# Designing a minibinder for the glycine cleavage system H protein

The target, bacterial glycine cleavage system H protein: MYPENLKYTKTHEWLRVEGQKGYVGLSYYAQDQLGDIVFVELPEIGTEVTQGKAFGVVESVKAVSDCYAPVSGKVVERNENLETSPELINKDPYGEGWLIAIEMSDPSEVNNLLDVEAYKKHMEEEGHH

The starting binder, 63 residues long: SRFSPEEVEMLSANYDARIRELGLPPGITEEAFGMLEEARRTGSREVFRDLFRRVRAARAAQQ

Predicted complex (target, then binder):
């Protein structure tokens, strides 16, 4: 349910590091809590993002939520399929449901993120049910 | 394309509450509710998308 090769944020984004580039999406927990995603707004390629600051927005049938950047850098890819198929975020959150790719300006920021075990503990503390 | 009646009901209730809670300027609030009424009446995915973008743009301008 939560891949061991990813890093996670407390706001339920995941990061997959591939050299100087990081792919970003929403965790299984995030999409499960939001419900069916109907719209997504992602930044243009070339946009600068900052660790912990909003980069985009997702809307489900229940709620609207900001998405927060796991690391600082420049947006170099965005998932254009989400314009027509936002439900990919629900169906395949770690694969086809990815949001953006960031060319990291400070790769050491990855050390501020949660590994899978820390993220599971965080979710237990929030869920408490 | 169109949302189902159930989806329209849920989205509309969500937008009604959110527009009231965001504290947007009165003219923008009136515009947003007008768009919501059209979205509710038609069930149009495109009208809901325009509303989504309008409210998001207005919120960003406040910050």
């Amino acid at each position: 349910m939560y891949p061991e090769n990813l890093k996670y944020t407390k706001t339920h984004e995941w990061l997959r590091v591939e050299g100087q580039k990081g792919y970003v999406g929403l965790s299984y927990y995030a999409q499960d809590q939001l419900g069916d995603i109907v719209f997504v707004e992602l930044p243009e390629i070339g946009t600068e993002v900052t660790q912990g600051k909003a980069f985009g927005v997702v809307e489900s049938v229940k709620a609207v939520s900001d998405c927060y950047a796991p690391v600082s850098g420049k947006v170099v890819e965005r998932n254009e399929n989400l314009e027509t198929s936002p439900e990919l975020i629900n169906k395949d959150p770690y694969g086809e449901g990815w949001l953006i790719a960031i060319e990291m300006s400070d790769p050491s920021e990855v050390n501020n993120l949660l590994d899978v075990e820390a993220y599971k503990k965080h979710m237990e503390e929030e869920g408490h049910h | 394309s169109r949302f189902s009646p159930e989806e329209v009901e849920m989205l509309s209730a969500n937008y009604d509450a959110r527009i009231r809670e965001l504290g947007l300027p009165p003219g923008i609030t009136e515009e947003a509710f007008g768009m919501l009424e059209e979205a509710r009446r038609t069930g149009s995915r495109e009208v809901f998308r325009d509303l989504f973008r309008r409210v998001r743009a207005a919120r960003a301008a406040q910050q």

The site lies mostly on target strands, where nonpolar Val38, Phe39, Val40, Val57 and Val64 sit among acidic Glu41 and Glu59. A target loop adds Val61 and Lys62, and a helix adds Glu83. The binder meets this surface with helices 1 and 3 and its loop residue Phe3.

All structures and outcomes here are computed predictions, with no binding experiments behind them. Each trial alters the working design, meaning the best one so far.

## Trial 1: Met10 to Tyr, Arg49 to Lys

Problem: Would these substitutions help or hurt the interaction with the target?

Solution: Hurt, by prediction. Binder Met10, on helix 1, only grazes target Val61 and Lys62, while Arg49, on helix 3, rests against target Phe39. Lysine keeps the charge but lacks arginine's flat end, which may suit an aromatic ring. The variant cannot be placed reliably, and either substitution could be responsible.

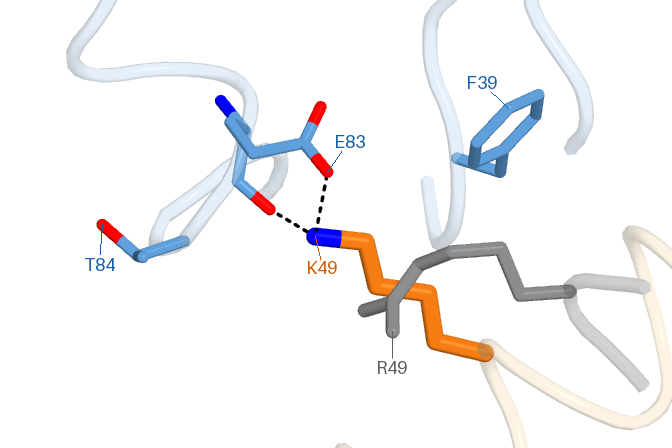
Arg49 to Lys, with the old side chain gray, the new one orange, and target Phe39, Glu83 and Thr84 blue. In every panel, a dashed line is a polar contact in that particular model; the text goes by what most predictions agree on, which may be fewer bonds.

## Trial 2: Leu11 to Phe, Tyr15 to Phe

Problem: Would this pair tighten or loosen the grip on the target?

Solution: Likely loosen it. On helix 1, Leu11 lies against target Val61, and Tyr15 hydrogen-bonds to target Glu59. The pair adds bulk at position 11 and removes the hydroxyl at 15. Either might matter, but the new contacts are uncertain.

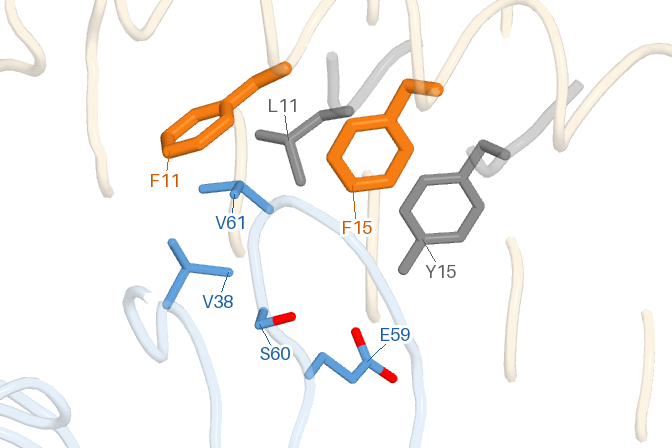
Leu11 to Phe and Tyr15 to Phe, near target Val38, Glu59, Ser60 and Val61.

## Trial 3: Asn14 to Gln, Arg45 to Ile, Phe48 to Gly

Problem: Suppose all three were introduced. What would happen to binding?

Solution: It would probably weaken greatly. Binder Asn14 and Arg45 hydrogen-bond to the backbones of target Lys62 and Val38, respectively, and Phe48 touches target Phe39. Glutamine lengthens the amide's reach, isoleucine has no side-chain donor, and glycine removes a ring and may destabilize helix 3. No dependable complex emerges.

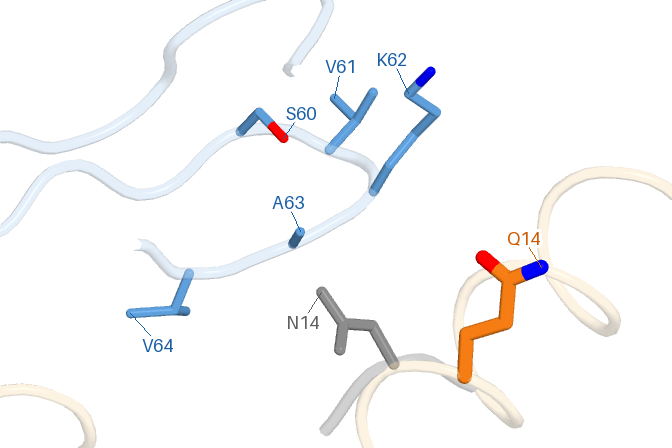
Asn14 to Gln, overlaid on the earlier pose beside target Ser60 through Val64.

## Trial 4: Leu11 to Phe, Phe48 to Trp

Problem: Is the interaction likely to be reinforced by this pair?

Solution: No, likely undermined. Binder Leu11 and Phe48 already reach target Val61 and Phe39, respectively. Larger side chains may crowd those spots, though the modelled complex is too uncertain to show it.

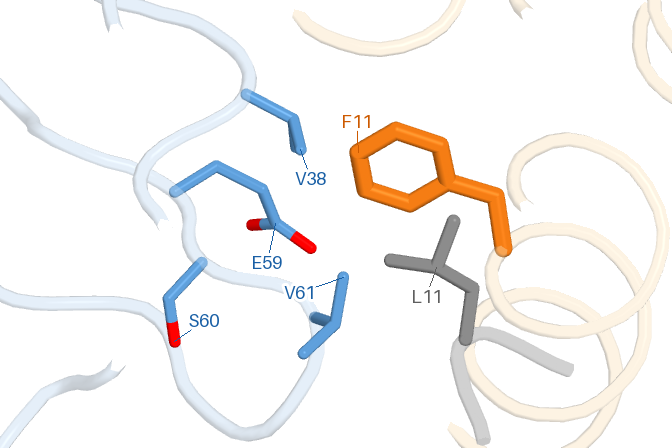
Leu11 to Phe, with target Val38, Glu59, Ser60 and Val61.

## Trial 5: Arg18 to Leu, Arg45 to Ile, Phe52 to Ile

Problem: Do these substitutions weaken binding?

Solution: Yes, they are predicted to. Binder Arg18 forms a salt bridge with target Glu59, Arg45 bonds to the target backbone, and Phe52 spans target Phe39, Val40, Glu41, Val57 and Glu59. The aliphatic replacements offer neither polar groups nor a broad ring. The variant has no clear placement, and the three effects cannot be separated.

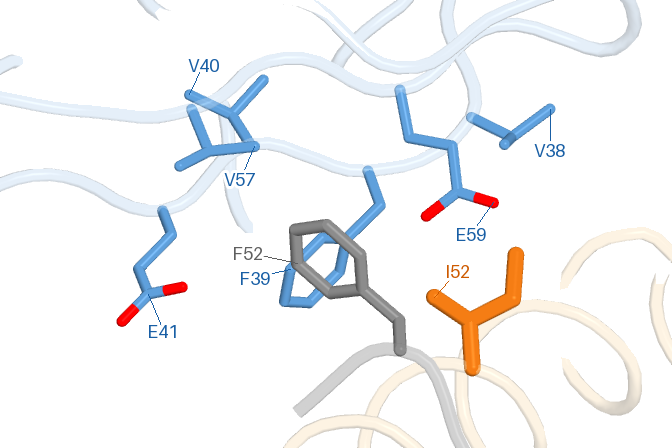
Phe52 to Ile, with target Val38 through Glu41, Val57 and Glu59.

## Trial 6: Met10 to Gln, Arg18 to Glu

Problem: Would this pair help or hurt the interaction?

Solution: Help, by prediction. Binder Gln10 settles against target Val61, which methionine only brushed. Binder Glu18 gives up arginine's salt bridge to target Glu59 and has no consistent contact here. Better packing at position 10 may outweigh that loss, but neither substitution is tested alone. Both enter the working design.

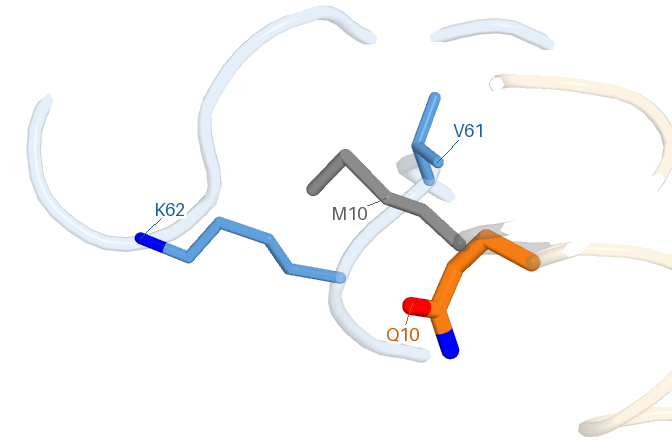
Met10 to Gln, beside target Val61 and Lys62.

## Trial 7: Leu11 to Val

Problem: Would valine here tighten or loosen the grip?

Solution: Likely loosen it. Binder Leu11 now only skims target Val38 and Glu59 through Val61, yet shortening it leaves no reliable bound arrangement. Such light contacts explain little, though valine's shorter reach or lower helix preference may contribute.

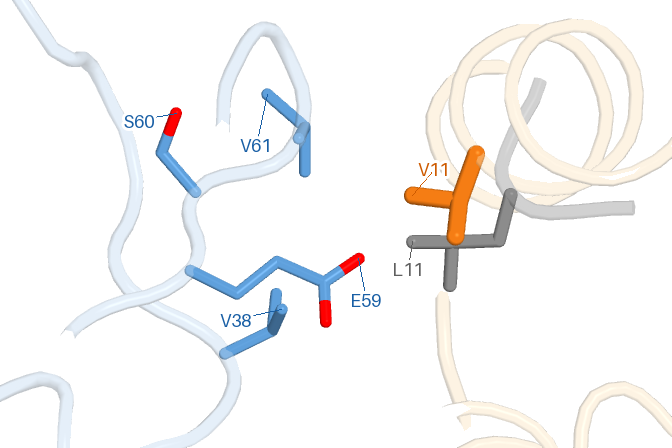
Leu11 to Val, near target Val38, Glu59, Ser60 and Val61.

## Trial 8: Leu11 to Arg, Arg53 to His

Problem: Suppose the binder carried both. How would binding respond?

Solution: It would probably weaken. Arg53, on helix 3, forms a salt bridge with target Glu83, which shorter, mostly neutral histidine is unlikely to keep. Binder Arg11 would also bring charge near target valines. Both explanations are inferences, since the new interface is unresolved.

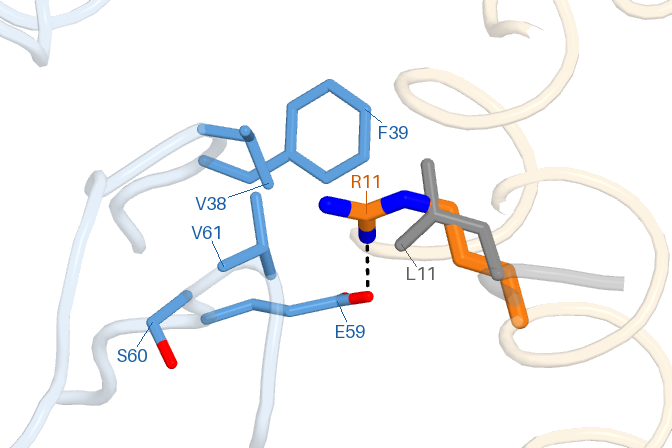
Leu11 to Arg, with target Val38, Phe39 and Glu59 through Val61.

## Trial 9: Arg49 to Pro

Problem: Is proline here likely to reinforce the interaction?

Solution: No, it likely undermines it severely. In the working design, Arg49 touches target Phe39 and pairs with target Glu83. Proline has no charge and no backbone amide hydrogen, so it may both break the bridge and distort helix 3. The variant finds no convincing position.

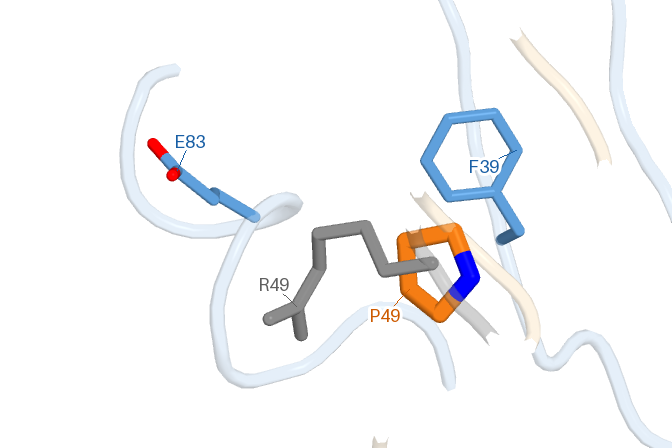
Arg49 to Pro, beside target Phe39 and Glu83.

## Trial 10: Gln10 to Phe, Arg45 to Gln

Problem: Does this pair weaken binding?

Solution: Yes, predicted binding falls sharply. Binder Gln10 rests on target Val61, while Arg45 reaches target Phe39 and the Val38 backbone. A ring may fit poorly at position 10, as the earlier tyrosine variant also hints, or glutamine may be too short at 45. The new contacts are too uncertain to say.

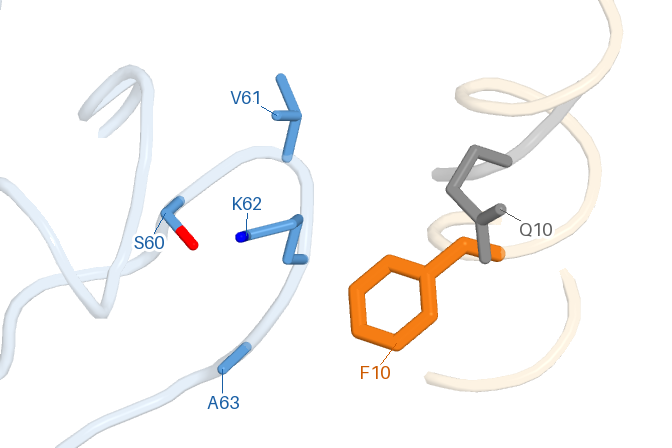
Gln10 to Phe, near target Ser60 through Ala63.

## Trial 11: Phe48 to Val

Problem: Would this substitution help or hurt the interaction?

Solution: It is expected to hurt a great deal. Binder Phe48 lies against target Phe39, and with valine the complex is poorly defined. Being nonpolar is apparently insufficient here: the contact probably needs the ring's reach and surface.

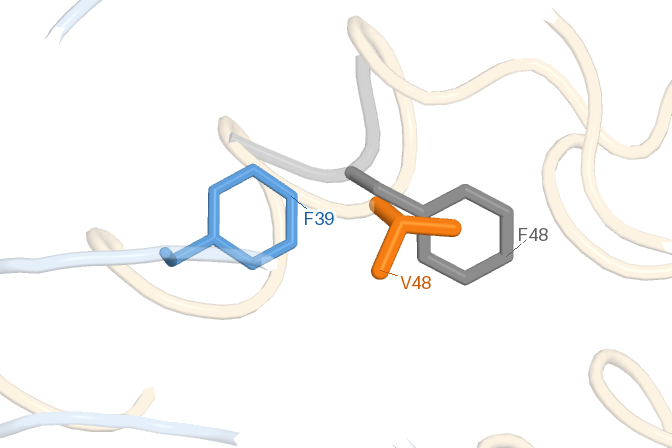
Phe48 to Val, beside target Phe39.

## Trial 12: Phe3 to Leu

Problem: Would leucine here tighten or loosen the grip?

Solution: Likely loosen it considerably. From its loop, binder Phe3 covers target Val38 and Phe39. The leucine variant has no trustworthy placement, suggesting again that this patch prefers an aromatic partner to a smaller aliphatic one.

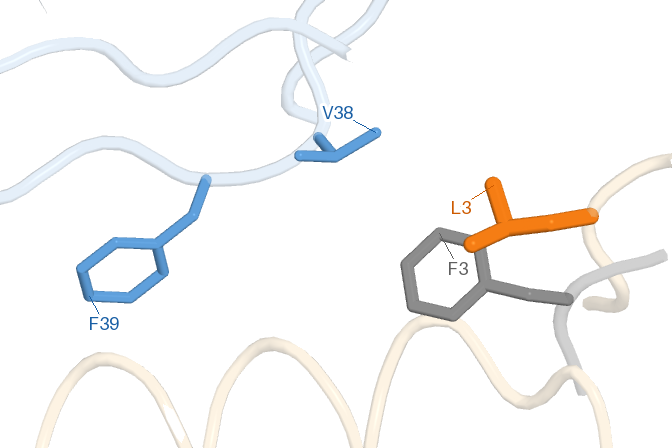
Phe3 to Leu, with target Val38 and Phe39.

## Trial 13: Tyr15 to Gln

Problem: Suppose glutamine were introduced here. What would happen to binding?

Solution: It would likely improve greatly. Binder Gln15 keeps the hydrogen bond to target Glu59 without the ring's packing. Binder Leu11 now rests against that glutamate, and Asn14 trades its hydrogen bond to the target Val61 backbone for bonds to target Glu59 and the Ser60 backbone. A slimmer donor may let helix 1 seat better. Gln15 joins the working design.

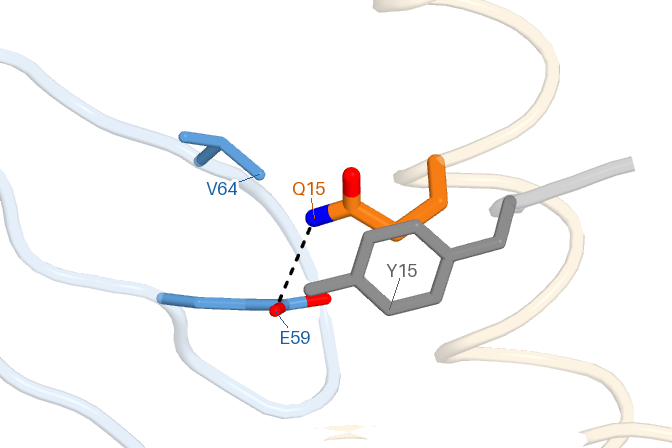
Tyr15 to Gln, near target Glu59 and Val64.

## Trial 14: Leu11 to Phe, Phe52 to Tyr, Arg53 to Met

Problem: Is the interaction likely to be reinforced by these three?

Solution: No, likely much undermined. Binder Arg53 now bridges to target Glu41 and Glu83, which uncharged methionine cannot do. Tyrosine adds a hydroxyl where binder Phe52 sits closely on the target strands, and enlarging Leu11 may crowd target Glu59. With no dependable complex, the cause remains open.

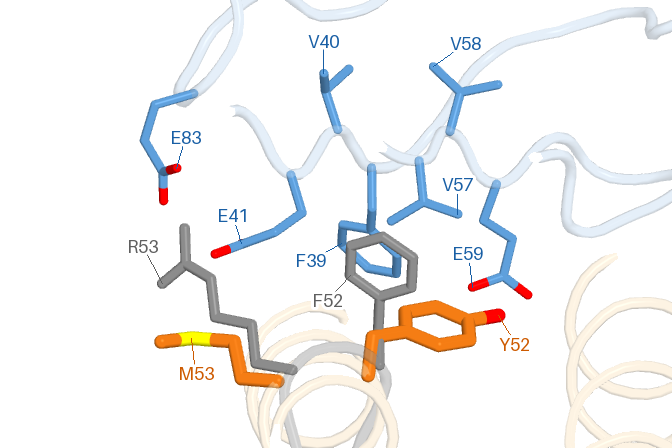
Phe52 to Tyr and Arg53 to Met, overlaid on the earlier pose with target Phe39 through Glu41, Val57 through Glu59, and Glu83.

## Trial 15: Gln15 to Asp, Arg49 to Ile

Problem: Does this pair weaken binding?

Solution: Yes, substantially in the prediction. Aspartate replaces the binder's hydrogen-bond donor to target Glu59 with a negative charge that may repel it. Isoleucine cannot keep Arg49's salt bridge to target Glu83. Either could explain why no clear bound arrangement appears.

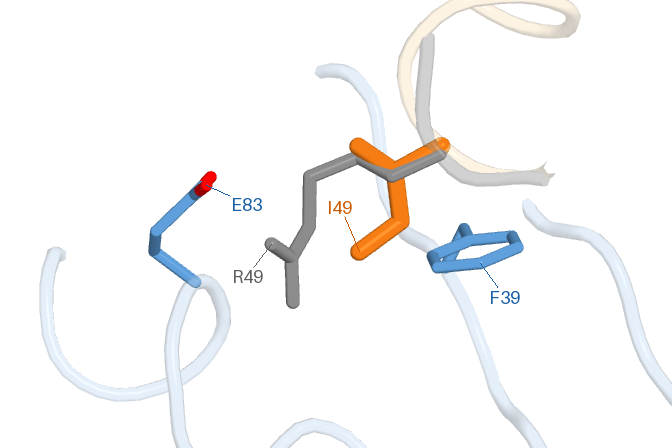
Arg49 to Ile, overlaid on the earlier pose beside target Phe39 and Glu83.

## Trial 16: Asn14 to Val

Problem: Would valine here help or hurt the interaction?

Solution: Help, by prediction. Binder Asn14's hydrogen bonds to target Glu59 and Ser60 give way to valine packing against target Glu59, Lys62 and Ala63. Binder Leu11 also gains packing with target Val61, and Gln15 with target Glu59. Surface hydrogen bonds compete with water, so a snugger fit may be worth more. The working design takes Val14.

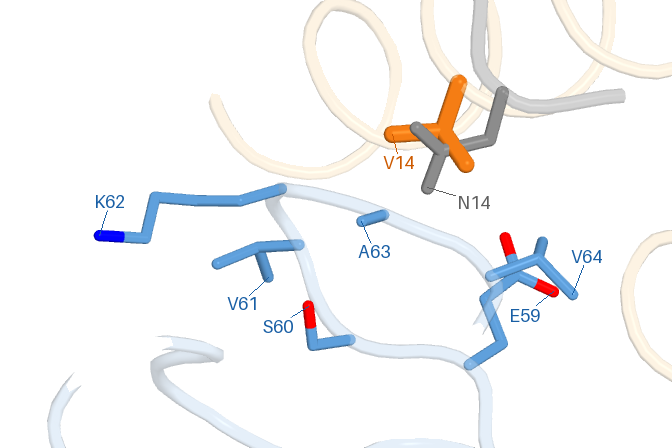
Asn14 to Val, with target Glu59 through Val64.

## Trial 17: Glu7 to Met, Glu18 to Gln, Arg56 to Asn

Problem: Would these substitutions tighten or loosen the grip?

Solution: Likely tighten it. On helix 3, Asn56 keeps arginine's packing against target Glu41 and Val57 and adds a hydrogen bond to Glu41, while binder Phe52 regains contact with target Val58. On helix 1, Met7 brushes target Val38 and Val61, where glutamate had no lasting contact, and Gln18 touches target Val64, as Glu18 by now does. Removing negative charges may also suit this acidic site. All three are carried forward, though this trial cannot divide the credit.

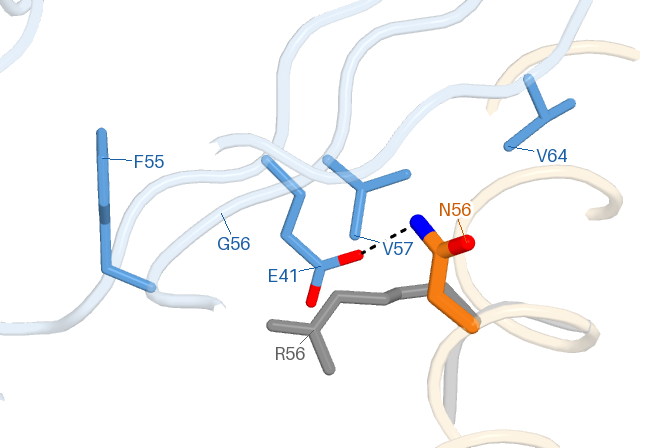
Arg56 to Asn, with target Glu41, Phe55 through Val57, and Val64.

## Trial 18: Asn56 to Arg

Problem: Suppose arginine were restored here. What would happen to binding?

Solution: It would probably weaken greatly. Binder Arg56 still touches target Glu41 and Val57, and both it and Arg53 gain salt bridges to Glu41. However, asparagine's hydrogen bond goes, and binder Phe52 loses target Val58. The longer side chain may keep helix 3 from seating closely. This lone reversal shows that Asn56 matters in the working design, so it stays.

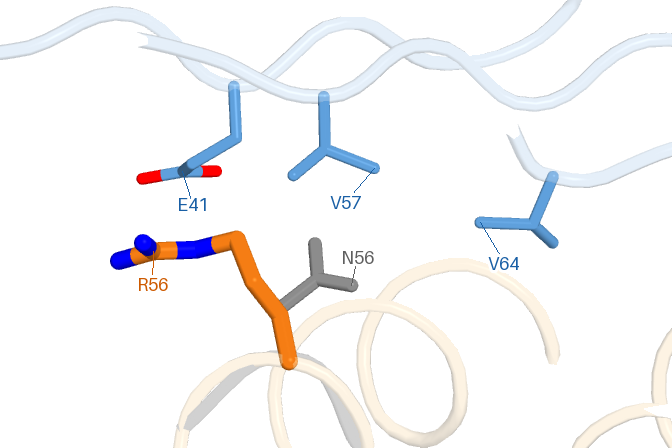
Asn56 to Arg, near target Glu41, Val57 and Val64.

## Trial 19: Leu11 to Gln, Arg49 to Lys

Problem: Is this pair likely to reinforce the interaction?

Solution: No, it likely undermines it badly. Binder Leu11 now nestles against target Val38 and Val61, which may suit polar glutamine poorly. Lysine may also cover target Phe39 less well than Arg49 does. The variant's position is uncertain, and neither effect is isolated.

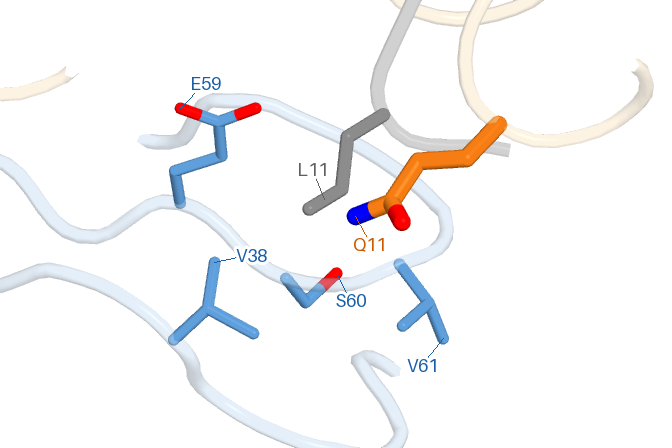
Leu11 to Gln, overlaid on the earlier pose with target Val38 and Glu59 through Val61.

## What this target wants from a binder

The best design comes from trial 17: SRFSPEMVEQLSAVQDAQIRELGLPPGITEEAFGMLEEARRTGSREVFRDLFRRVNAARAAQQ

It carries Glu7 to Met, Met10 to Gln, Asn14 to Val, Tyr15 to Gln, Arg18 to Gln and Arg56 to Asn. Its interface is confidently modelled, and its predicted binding is far better than the starting binder's.

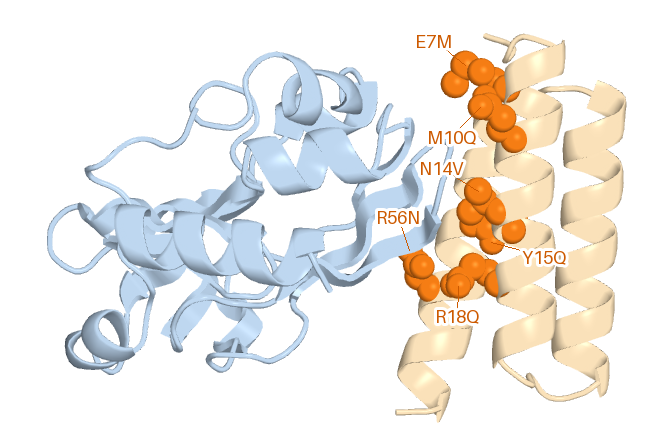
The final complex, with the target pale blue, the binder pale orange, and side chains that differ from the start as orange spheres.

The predictions favor aromatic rings around target Phe39. Binder Phe3 and Phe48 have direct support from single substitutions, and Phe52 spreads across the neighboring strands. Arginines complete this face: binder Arg45 bonds to the target Val38 backbone, Arg49 rests on target Phe39, and Arg53 and Arg59 pair with target Glu83 and Asp66, respectively.

Beside target Glu59 and Glu41, the predictions favor neutral amides, binder Gln15 and Asn56. Along the target loop, they favor moderate nonpolar side chains, binder Leu11 and Val14, flanked in the best design by Gln10 and Gln18.

They argue against shrinking the rings at binder positions 3 and 48, replacing Leu11, or putting proline into helix 3. They also caution against adding salt bridges at the expense of fit, which appears to count for more at position 56.